The surface this binder covers is a largely hydrophobic stretch of helices and adjoining loops on the CRISPR-associated endonuclease Cas3'' from Claveliimonas bilis. The binder is an 83-residue miniprotein with three helices. Every structure and every effect on binding described here is computed, not measured.

Target sequence, possibly one domain of the protein: MEKYVAHRNEFTGSIQTVKVHCENTAELCRKFSIPELKDFLFVIGLLHDVGKYQESFTKRINGANIRVEHSTCGALAACENYTTGPMALMMEYCIAGHHSGIPDGGFANDSSDMPTLQGRMKRQFEDYSEYKSELFLPELIVFLFNRIRVSKGYEPLI

Starting binder: QLSEEQKARRVKRLDEMIAKIKEAAPKSDDIPLFQLILAAIQLQKNYIEHGRLPSRPQDREELREARKKYKEAVEEIKKARAQ

Co-folded model of the target and the binder:
């Protein structure tokens, strides 16, 4: 039974669920990645549209004339699940910006109505938590361009 | 840190990927998907070129370069699609 629809083809009536959409996007992001970042870009694709689990989005896809912000939900989910340094921030920028373009970072005291990343991350959304039961979020160990330093904070991890 | 040669090779691979996206995206019904991938690639290039991403919202100058390149690529895709 299809609960959450991301896209409906108006010509054929066929649907794509939010789960399938996010999983397909994750695989395409992996394909368009350098080897070091494949799993990282997979997660970006997987989370990018989890805001489509909001009830208001279901109403919109079913014909309601309403606006539903959903890209910020994915940035919040990335922050909740992957809170490690610059990589989490990269996820947040990419996901928040996938419709309107990469946002300005803003300042810590930006209000929630500001279009900056800082402002947008303070916004309140309807429950979109169903993504947690439908999408498998992998553990992410990322050896990006910087190594994680572990010992007494002074020596290279490797 | 990456050597200049290693940086150049990674940037070259990312630029080849941007070119593939610019060819594929105008023909696709899923433009937001390609915009997501372009944003990720531009931020990766920025990281390689500058040795870090902006870790704070106030690091606007470093983020501006990536945003500019992203916007240019998106506009190119939109123009090609309009044809």
């Amino acid at each position: 039974m299809e609960k959450y629809v991301a896209h409906r083809n108006e010509f054929t009536g066929s649907i794509q669920t939010v789960k399938v959409h996010c999983e397909n996007t994750a695989e395409l992001c992996r394909k368009f990645s350098i080897p070091e970042l494949k799993d990282f870009l997979f997660v970006i694709g997987l989370l990018h549209d989890v805001g489509k689990y909001q009830e208001s989005f279901t109403k919109r896809i079913n014909g309601a004339n309403i606006r539903v912000e959903h890209s910020t939900c994915g940035a919040l989910a990335a922050c909740e699940n992957y809170t490690t340094g610059p990589m989490a921030l990269m996820m947040e920028y990419c996901i928040a910006g996938h419709h309107s373009g990469i946002p300005d970072g803003g300042f810590a005291n930006d209000s929630s109505d500001m279009p900056t990343l800082q402002g947008r991350m303070k916004r309140q959304f309807e429950d979109y938590s169903e993504y947690k039961s439908e999408l498998f979020l992998p553990e992410l160990i990322v050896f990006l361009f910087n190594r994680i330093r572990v010992s007494k904070g002074y020596e290279p991890l490797i | 840190q990456l050597s200049e040669e290693q940086k150049a090779r990674r940037v070259k691979r990312l630029d080849e990927m941007i070119a593939k996206i610019k060819e594929a995206a105008p023909k696709s019904d899923d433009i937001p998907l390609f915009q997501l991938i372009l944003a990720a690639i531009q931020l990766q290039k920025n990281y390689i070129e500058h040795g870090r991403l902006p870790s704070r919202p106030q690091d606007r100058e470093e983020l501006r370069e990536a945003r500019k390149k992203y916007k240019e690529a998106v506009e190119e895709i939109k123009k090609a699609r309009a044809q």

At the outset, the binder's first helix lies against target residues F32 to E36. Its second helix runs across target L28, I44, H48, M90 and C94, and its third meets Y93 and the loop around I102. Mutations are always in the binder. Each mutant is made from, and compared with, the working design, meaning the best one so far.

Mutant P32R has a predicted affinity similar to that of the starting design. Near the beginning of helix 2, arginine rests against target H99 just as proline does, while binder Q35 loses its hydrogen bond to the backbone of target H98. The longer, charged side chain finds no new partner, and proline stays.

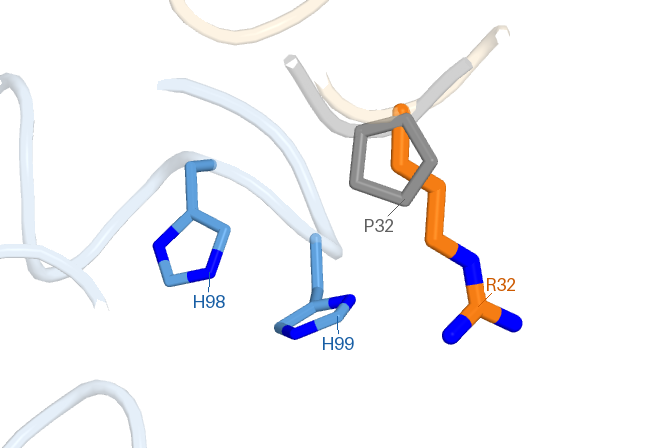
P32R beside target H98 and H99, with the old side chain in gray, the new one in orange and target residues in blue. Each close-up shows one of several predicted models, with close polar atoms joined by dashes; the text goes by what most predictions agree on, which may be fewer bonds.

With P57A in place, predicted binding rises. The proline, in the loop before helix 3, lies against target G106, whereas alanine makes no lasting contact. The gains come nearby: binder L53 meets target P86, and binder R56 leans on target L89 and forms a salt bridge with E92. Removing the rigid proline may let the loop settle more favorably. P57A enters the working design.

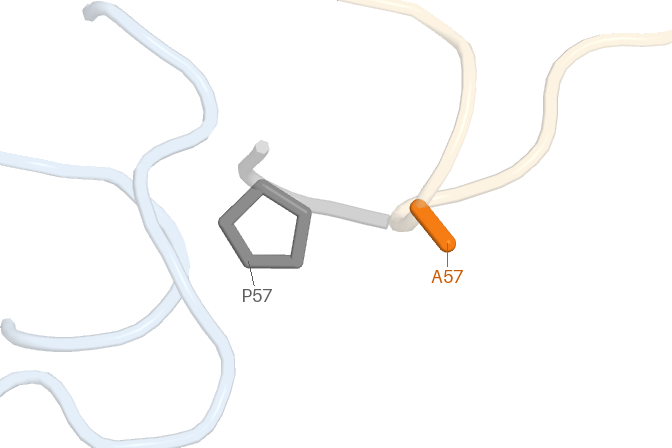
P57A, with the old binder laid onto the new pose and no target residue close enough to draw.

For M17Q, the predicted outcome is no real change in affinity. Glutamine in helix 1 covers target F32 and S33 as methionine does, and binder Q44 picks up target F40. The two side chains are of similar length, which may matter more here than polarity. Methionine is retained.

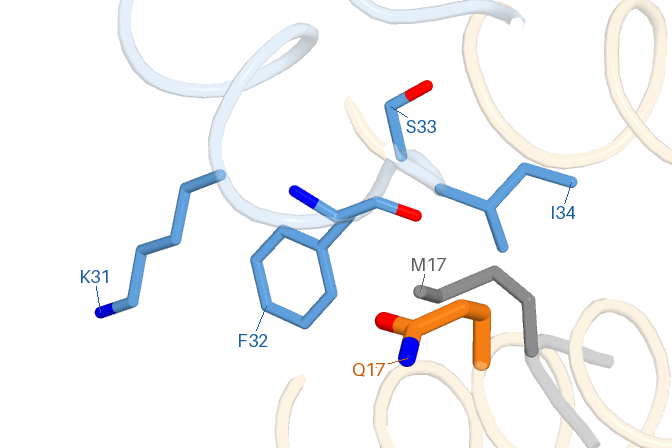
M17Q with target K31, F32, S33 and I34.

R10L on the binder leaves modelled binding flat. In the working design, this helix 1 arginine only grazes target L144, F145 and N146. Leucine makes a firmer contact with L144, but a small hydrophobic patch at the edge of the interface seems to be worth little, and the mutation is set aside.

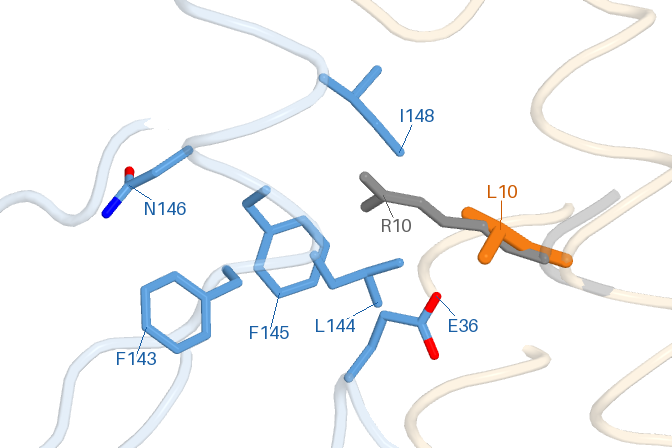
R10L near target E36, L144, F145 and N146.

Under R52K, computed binding holds steady. Neither residue at this loop position keeps hold of the target, and the positive charge is conserved. Binder R10 comes to rest against target E36 without evident benefit, so the working design is unchanged.

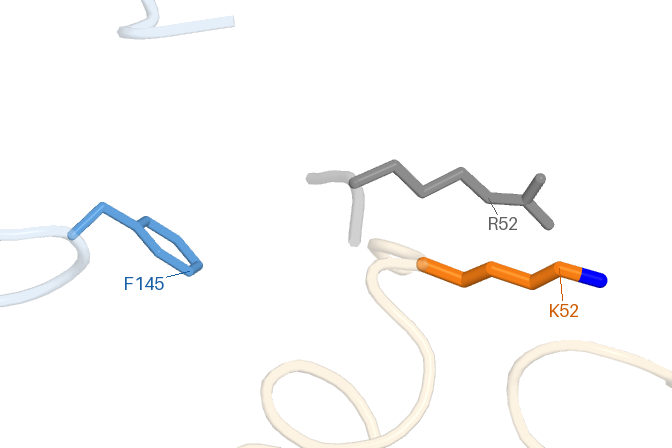
R52K with target F145.

Mutant L2Y is similar to the working design in predicted affinity. Leucine near the binder's N-terminus touches target F145, and the larger tyrosine gives up that contact. Since the loss carries no apparent cost, the contact probably contributes little. Leucine stays.

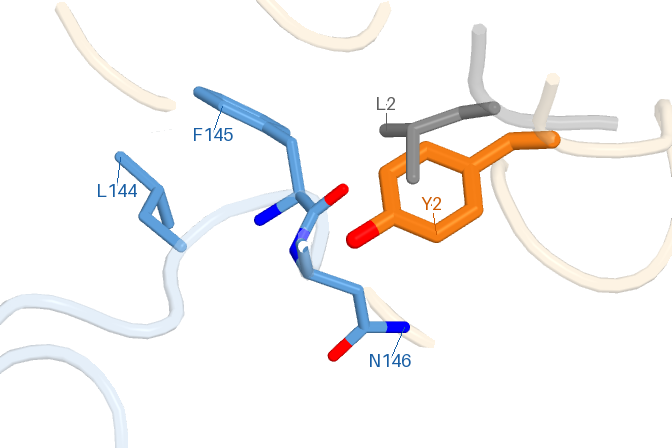
L2Y near target L144, F145 and N146.

With L33I in place, binding is expected to rise. Both isomers sit on helix 2 against target T25 and L28. Binder Q44 also gains target F40, but it does so in the neutral M17Q mutant too. The contacts therefore offer no clear explanation, although isoleucine, which branches closer to the backbone, may fit this spot more snugly. L33I is carried forward.

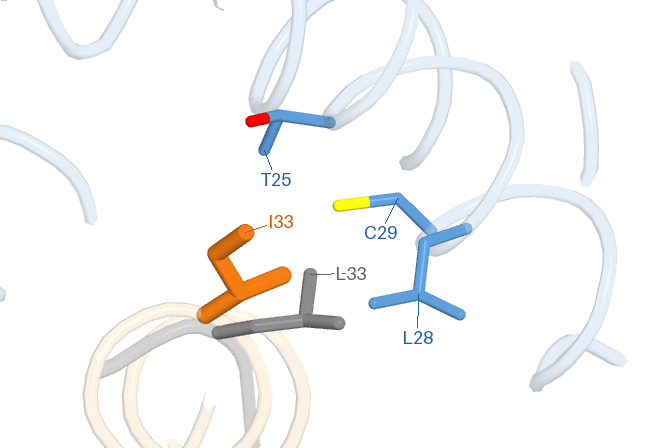
L33I against target T25, L28 and C29.

For R13M, the prediction is unchanged affinity. Arginine in helix 1 forms a salt bridge with target E36, while methionine lies against target I34 instead. An exposed ion pair and a modest hydrophobic contact appear to be an even trade, and arginine is kept.

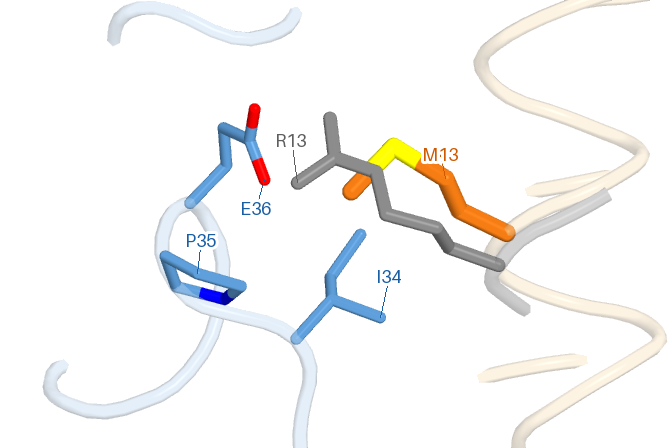
R13M beside target I34, P35 and E36.

L43F keeps predicted binding flat against the working design. Leucine on helix 2 touches target Y93 and I102, and the phenylalanine ring extends this to M90 and C94. Meanwhile, binder Q44 loses M90. There is evidently room for a larger hydrophobic group, but the extra contact brings no net gain, and the mutation is not adopted.

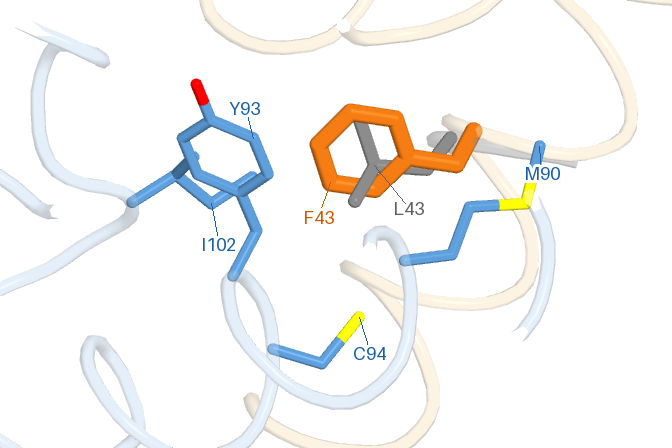
L43F among target M90, Y93, C94 and I102.

Under D59Q, modelled binding deteriorates. The aspartate, just before helix 3, has no stable target partner at this stage. Glutamine hydrogen-bonds to target Y93 and lies against both Y93 and G105, so the contacts alone would suggest the opposite result. Aspartate often stabilizes the start of a helix, and that role may be lost here. D59 stays.

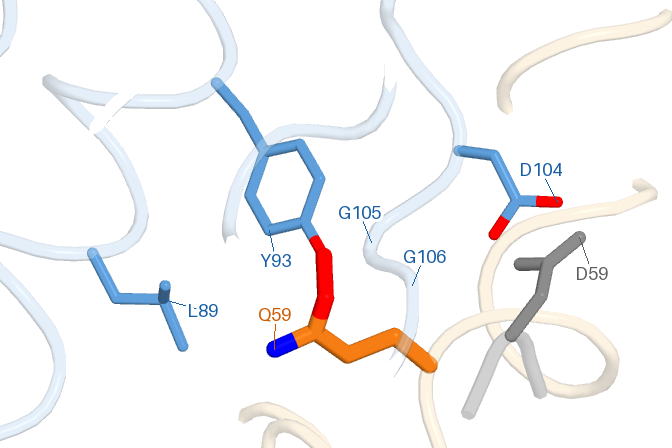
D59Q near target Y93, D104, G105 and G106.

Mutant I21F has a far lower predicted affinity than the working design. Either side chain reaches from helix 1 to target F32, but with phenylalanine, binder A24 loses F32, A40 loses target L41, and Y70 loses target I102. Losses across all three helices suggest that the ring is too bulky and disturbs how the bundle sits. Isoleucine is retained.

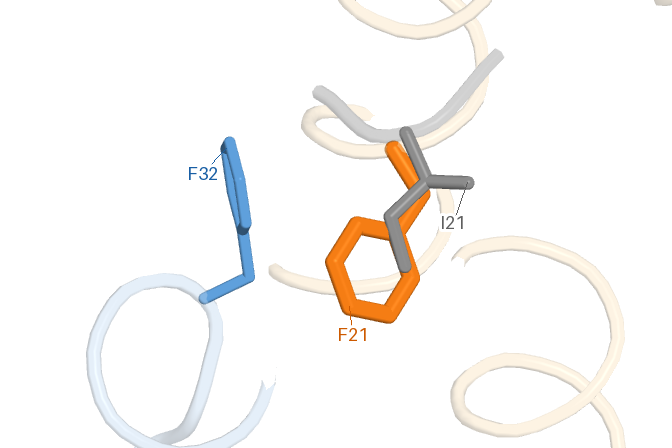
I21F against target F32.

With Q44V in place, computed binding rises. Glutamine on helix 2 is surrounded by target L37, F40, M90 and L144, all hydrophobic. Valine keeps L37, F40 and M90, and binder L43 gains M90, although binder A40 loses target L41 and the bridge from binder R56 to target E92 lapses. The likely benefit is that a polar amide no longer sits among groups that cannot satisfy its hydrogen bonding. Q44V joins the working design.

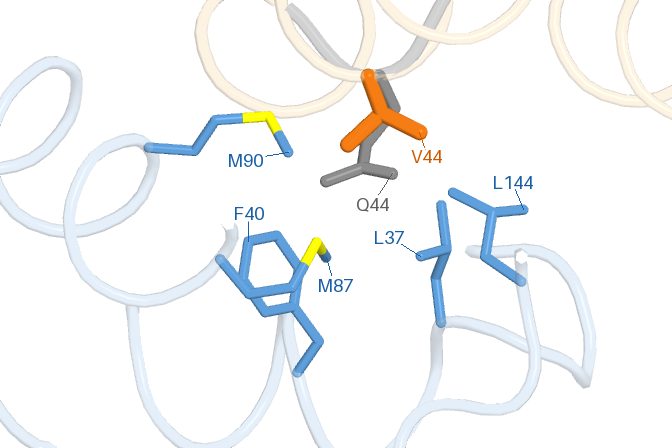
Q44V among target L37, F40, M90 and L144.

For M17Q, L36M and L43M together, the predicted outcome is a gain of affinity. Q17 keeps target F32 and S33. On helix 2, M36 retains the leucine's contacts with target I44, H48, C94 and H98 and adds I95, while M43 keeps M90 and exchanges I102 for Y93. Elsewhere, binder K20 gains target F32 and binder P32 gains H98 and H99, while binder V44 and L53 lose M90.

Flexible methionines may follow this surface better than leucines do. M17Q alone is neutral in an earlier background, but neither methionine is tested separately, so the credit belongs to the set. All three mutations are carried forward.

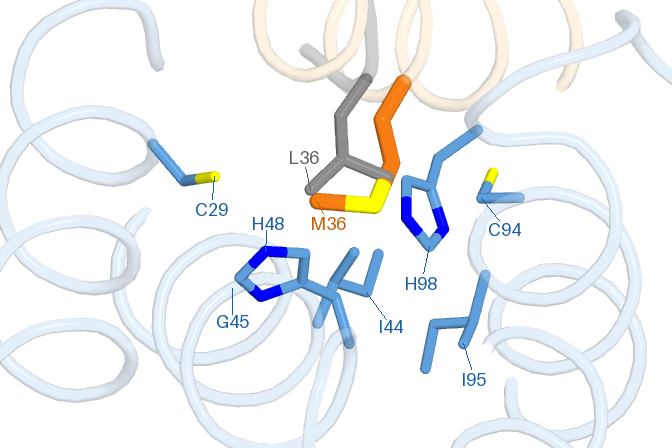
L36M among target I44, H48, C94, I95 and H98.

R60V on the binder brings predicted binding down. Arginine at the start of helix 3 forms a salt bridge with target D104, whereas valine loses touch with the target. The binder shifts: its Q17 gains target I34 and a hydrogen bond to the F32 backbone, and its M43 gains C94, but its K20 leaves F32 and its P32 leaves H98 and H99. The salt bridge may help hold the binder in position. R60 stays.

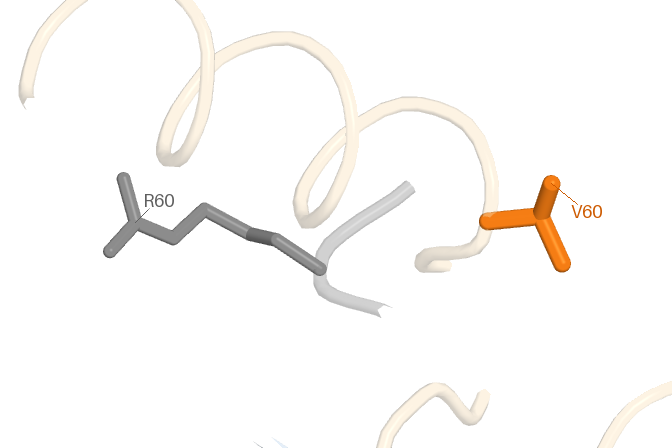
R60V, with the old binder laid onto the new pose and no target residue within drawing range.

Under Q6E, K27D and I33L combined, modelled binding deteriorates sharply. Positions 6 and 27 have no lasting target contact before or after, though both become acidic. I33 touches target T25, L28 and H48, while leucine keeps only L28. The binder moves, its K20 and A24 come off target F32, and its R10 loses a salt bridge with E36. New contacts from binder Q17 and I41 do not compensate. The result agrees with the earlier preference for isoleucine at 33, but the added negative charge could also contribute. None of the three is kept.

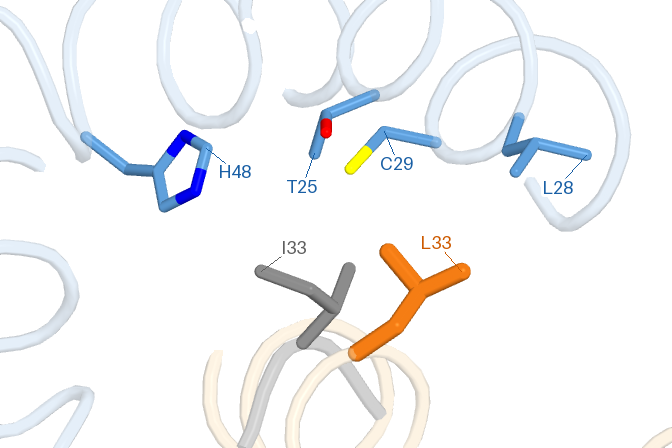
I33L beside target T25, L28, C29 and H48.

Mutant R60I is lower in predicted affinity than the working design. Unlike valine, isoleucine does reach the target, touching Y93, I102 and D104, but it cannot form the salt bridge. Binder Q17 and M43 gain the same contacts as in R60V, while binder R10, K20 and P32 lose hold of target E36, F32 and H98, respectively. Both replacements suggest that hydrophobic contact is a poor substitute for the charge pair, and arginine remains.

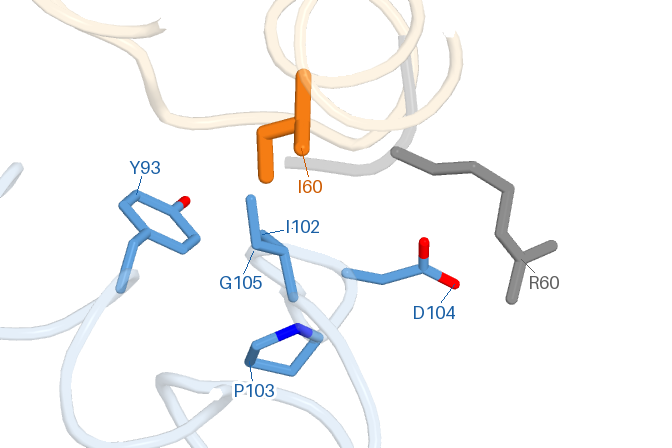
R60I near target Y93, I102 and D104, with the old binder laid onto the new pose.

With Q1L, R13T and L53Q in place, predicted binding falls. L1 loses the glutamine's slight contact with target F145. T13 trades the E36 salt bridge for contact with target I34, and Q53 still meets target P86, now with a polar side chain. Binder R10 and Q17 gain hydrogen bonds to the target backbone, but binder K20 and P32 again lose their contacts. R13M gives up the same salt bridge without penalty, so that loss alone is an unlikely explanation. The three effects cannot be separated, and the set is dropped.

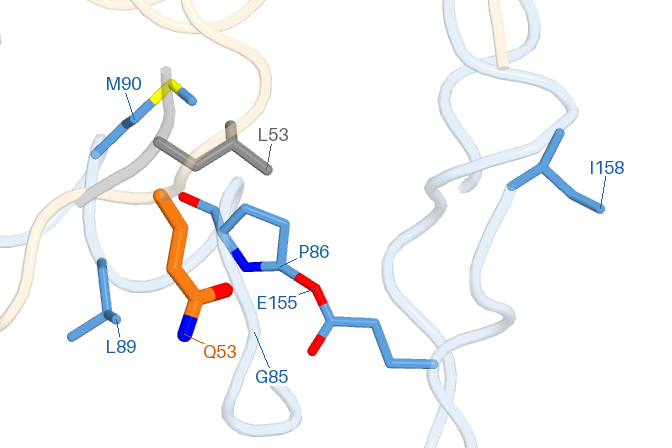
L53Q near target P86, L89 and M90.

The best design overall carries M17Q, L33I, L36M, L43M, Q44V and P57A. It is predicted to bind far better than the starting design, and its interface is modelled with confidence.

Final binder: QLSEEQKARRVKRLDEQIAKIKEAAPKSDDIPIFQMILAAIQMVKNYIEHGRLPSRAQDREELREARKKYKEAVEEIKKARAQ

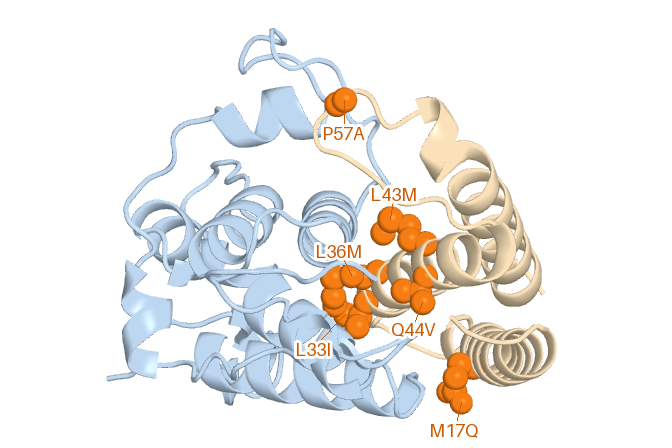
The whole final complex, with the target in pale blue, the binder in pale orange and the side chains that differ from the start as orange spheres.

The predictions favor a binder that lays well-fitted hydrophobic side chains along helix 2. That means isoleucine at 33 against target T25, L28 and H48, and valine rather than glutamine at 44 near target L37. Methionines at 36 and 43, favored as part of a set, cover target I44, C94 and I95 and target M90 and Y93, respectively. Target F32 is ringed by binder Q17, K20, I21, A24, F34 and I37, and position 21 is better served by isoleucine than by a bulky phenylalanine.

Around the start of helix 3, the predictions favor alanine over proline at 57, aspartate at 59, which hydrogen-bonds to target Y93 in the final model, and arginine at 60 to pair with target D104. Binder positions 2, 10, 13, 32 and 52 each tolerate a substitution without gain. The changes to avoid are crowding target F32, replacing R60 with a hydrophobic residue, and lengthening D59 to glutamine. Extra contacts alone are an unreliable guide on this surface, where shape and chemical match appear to count for more.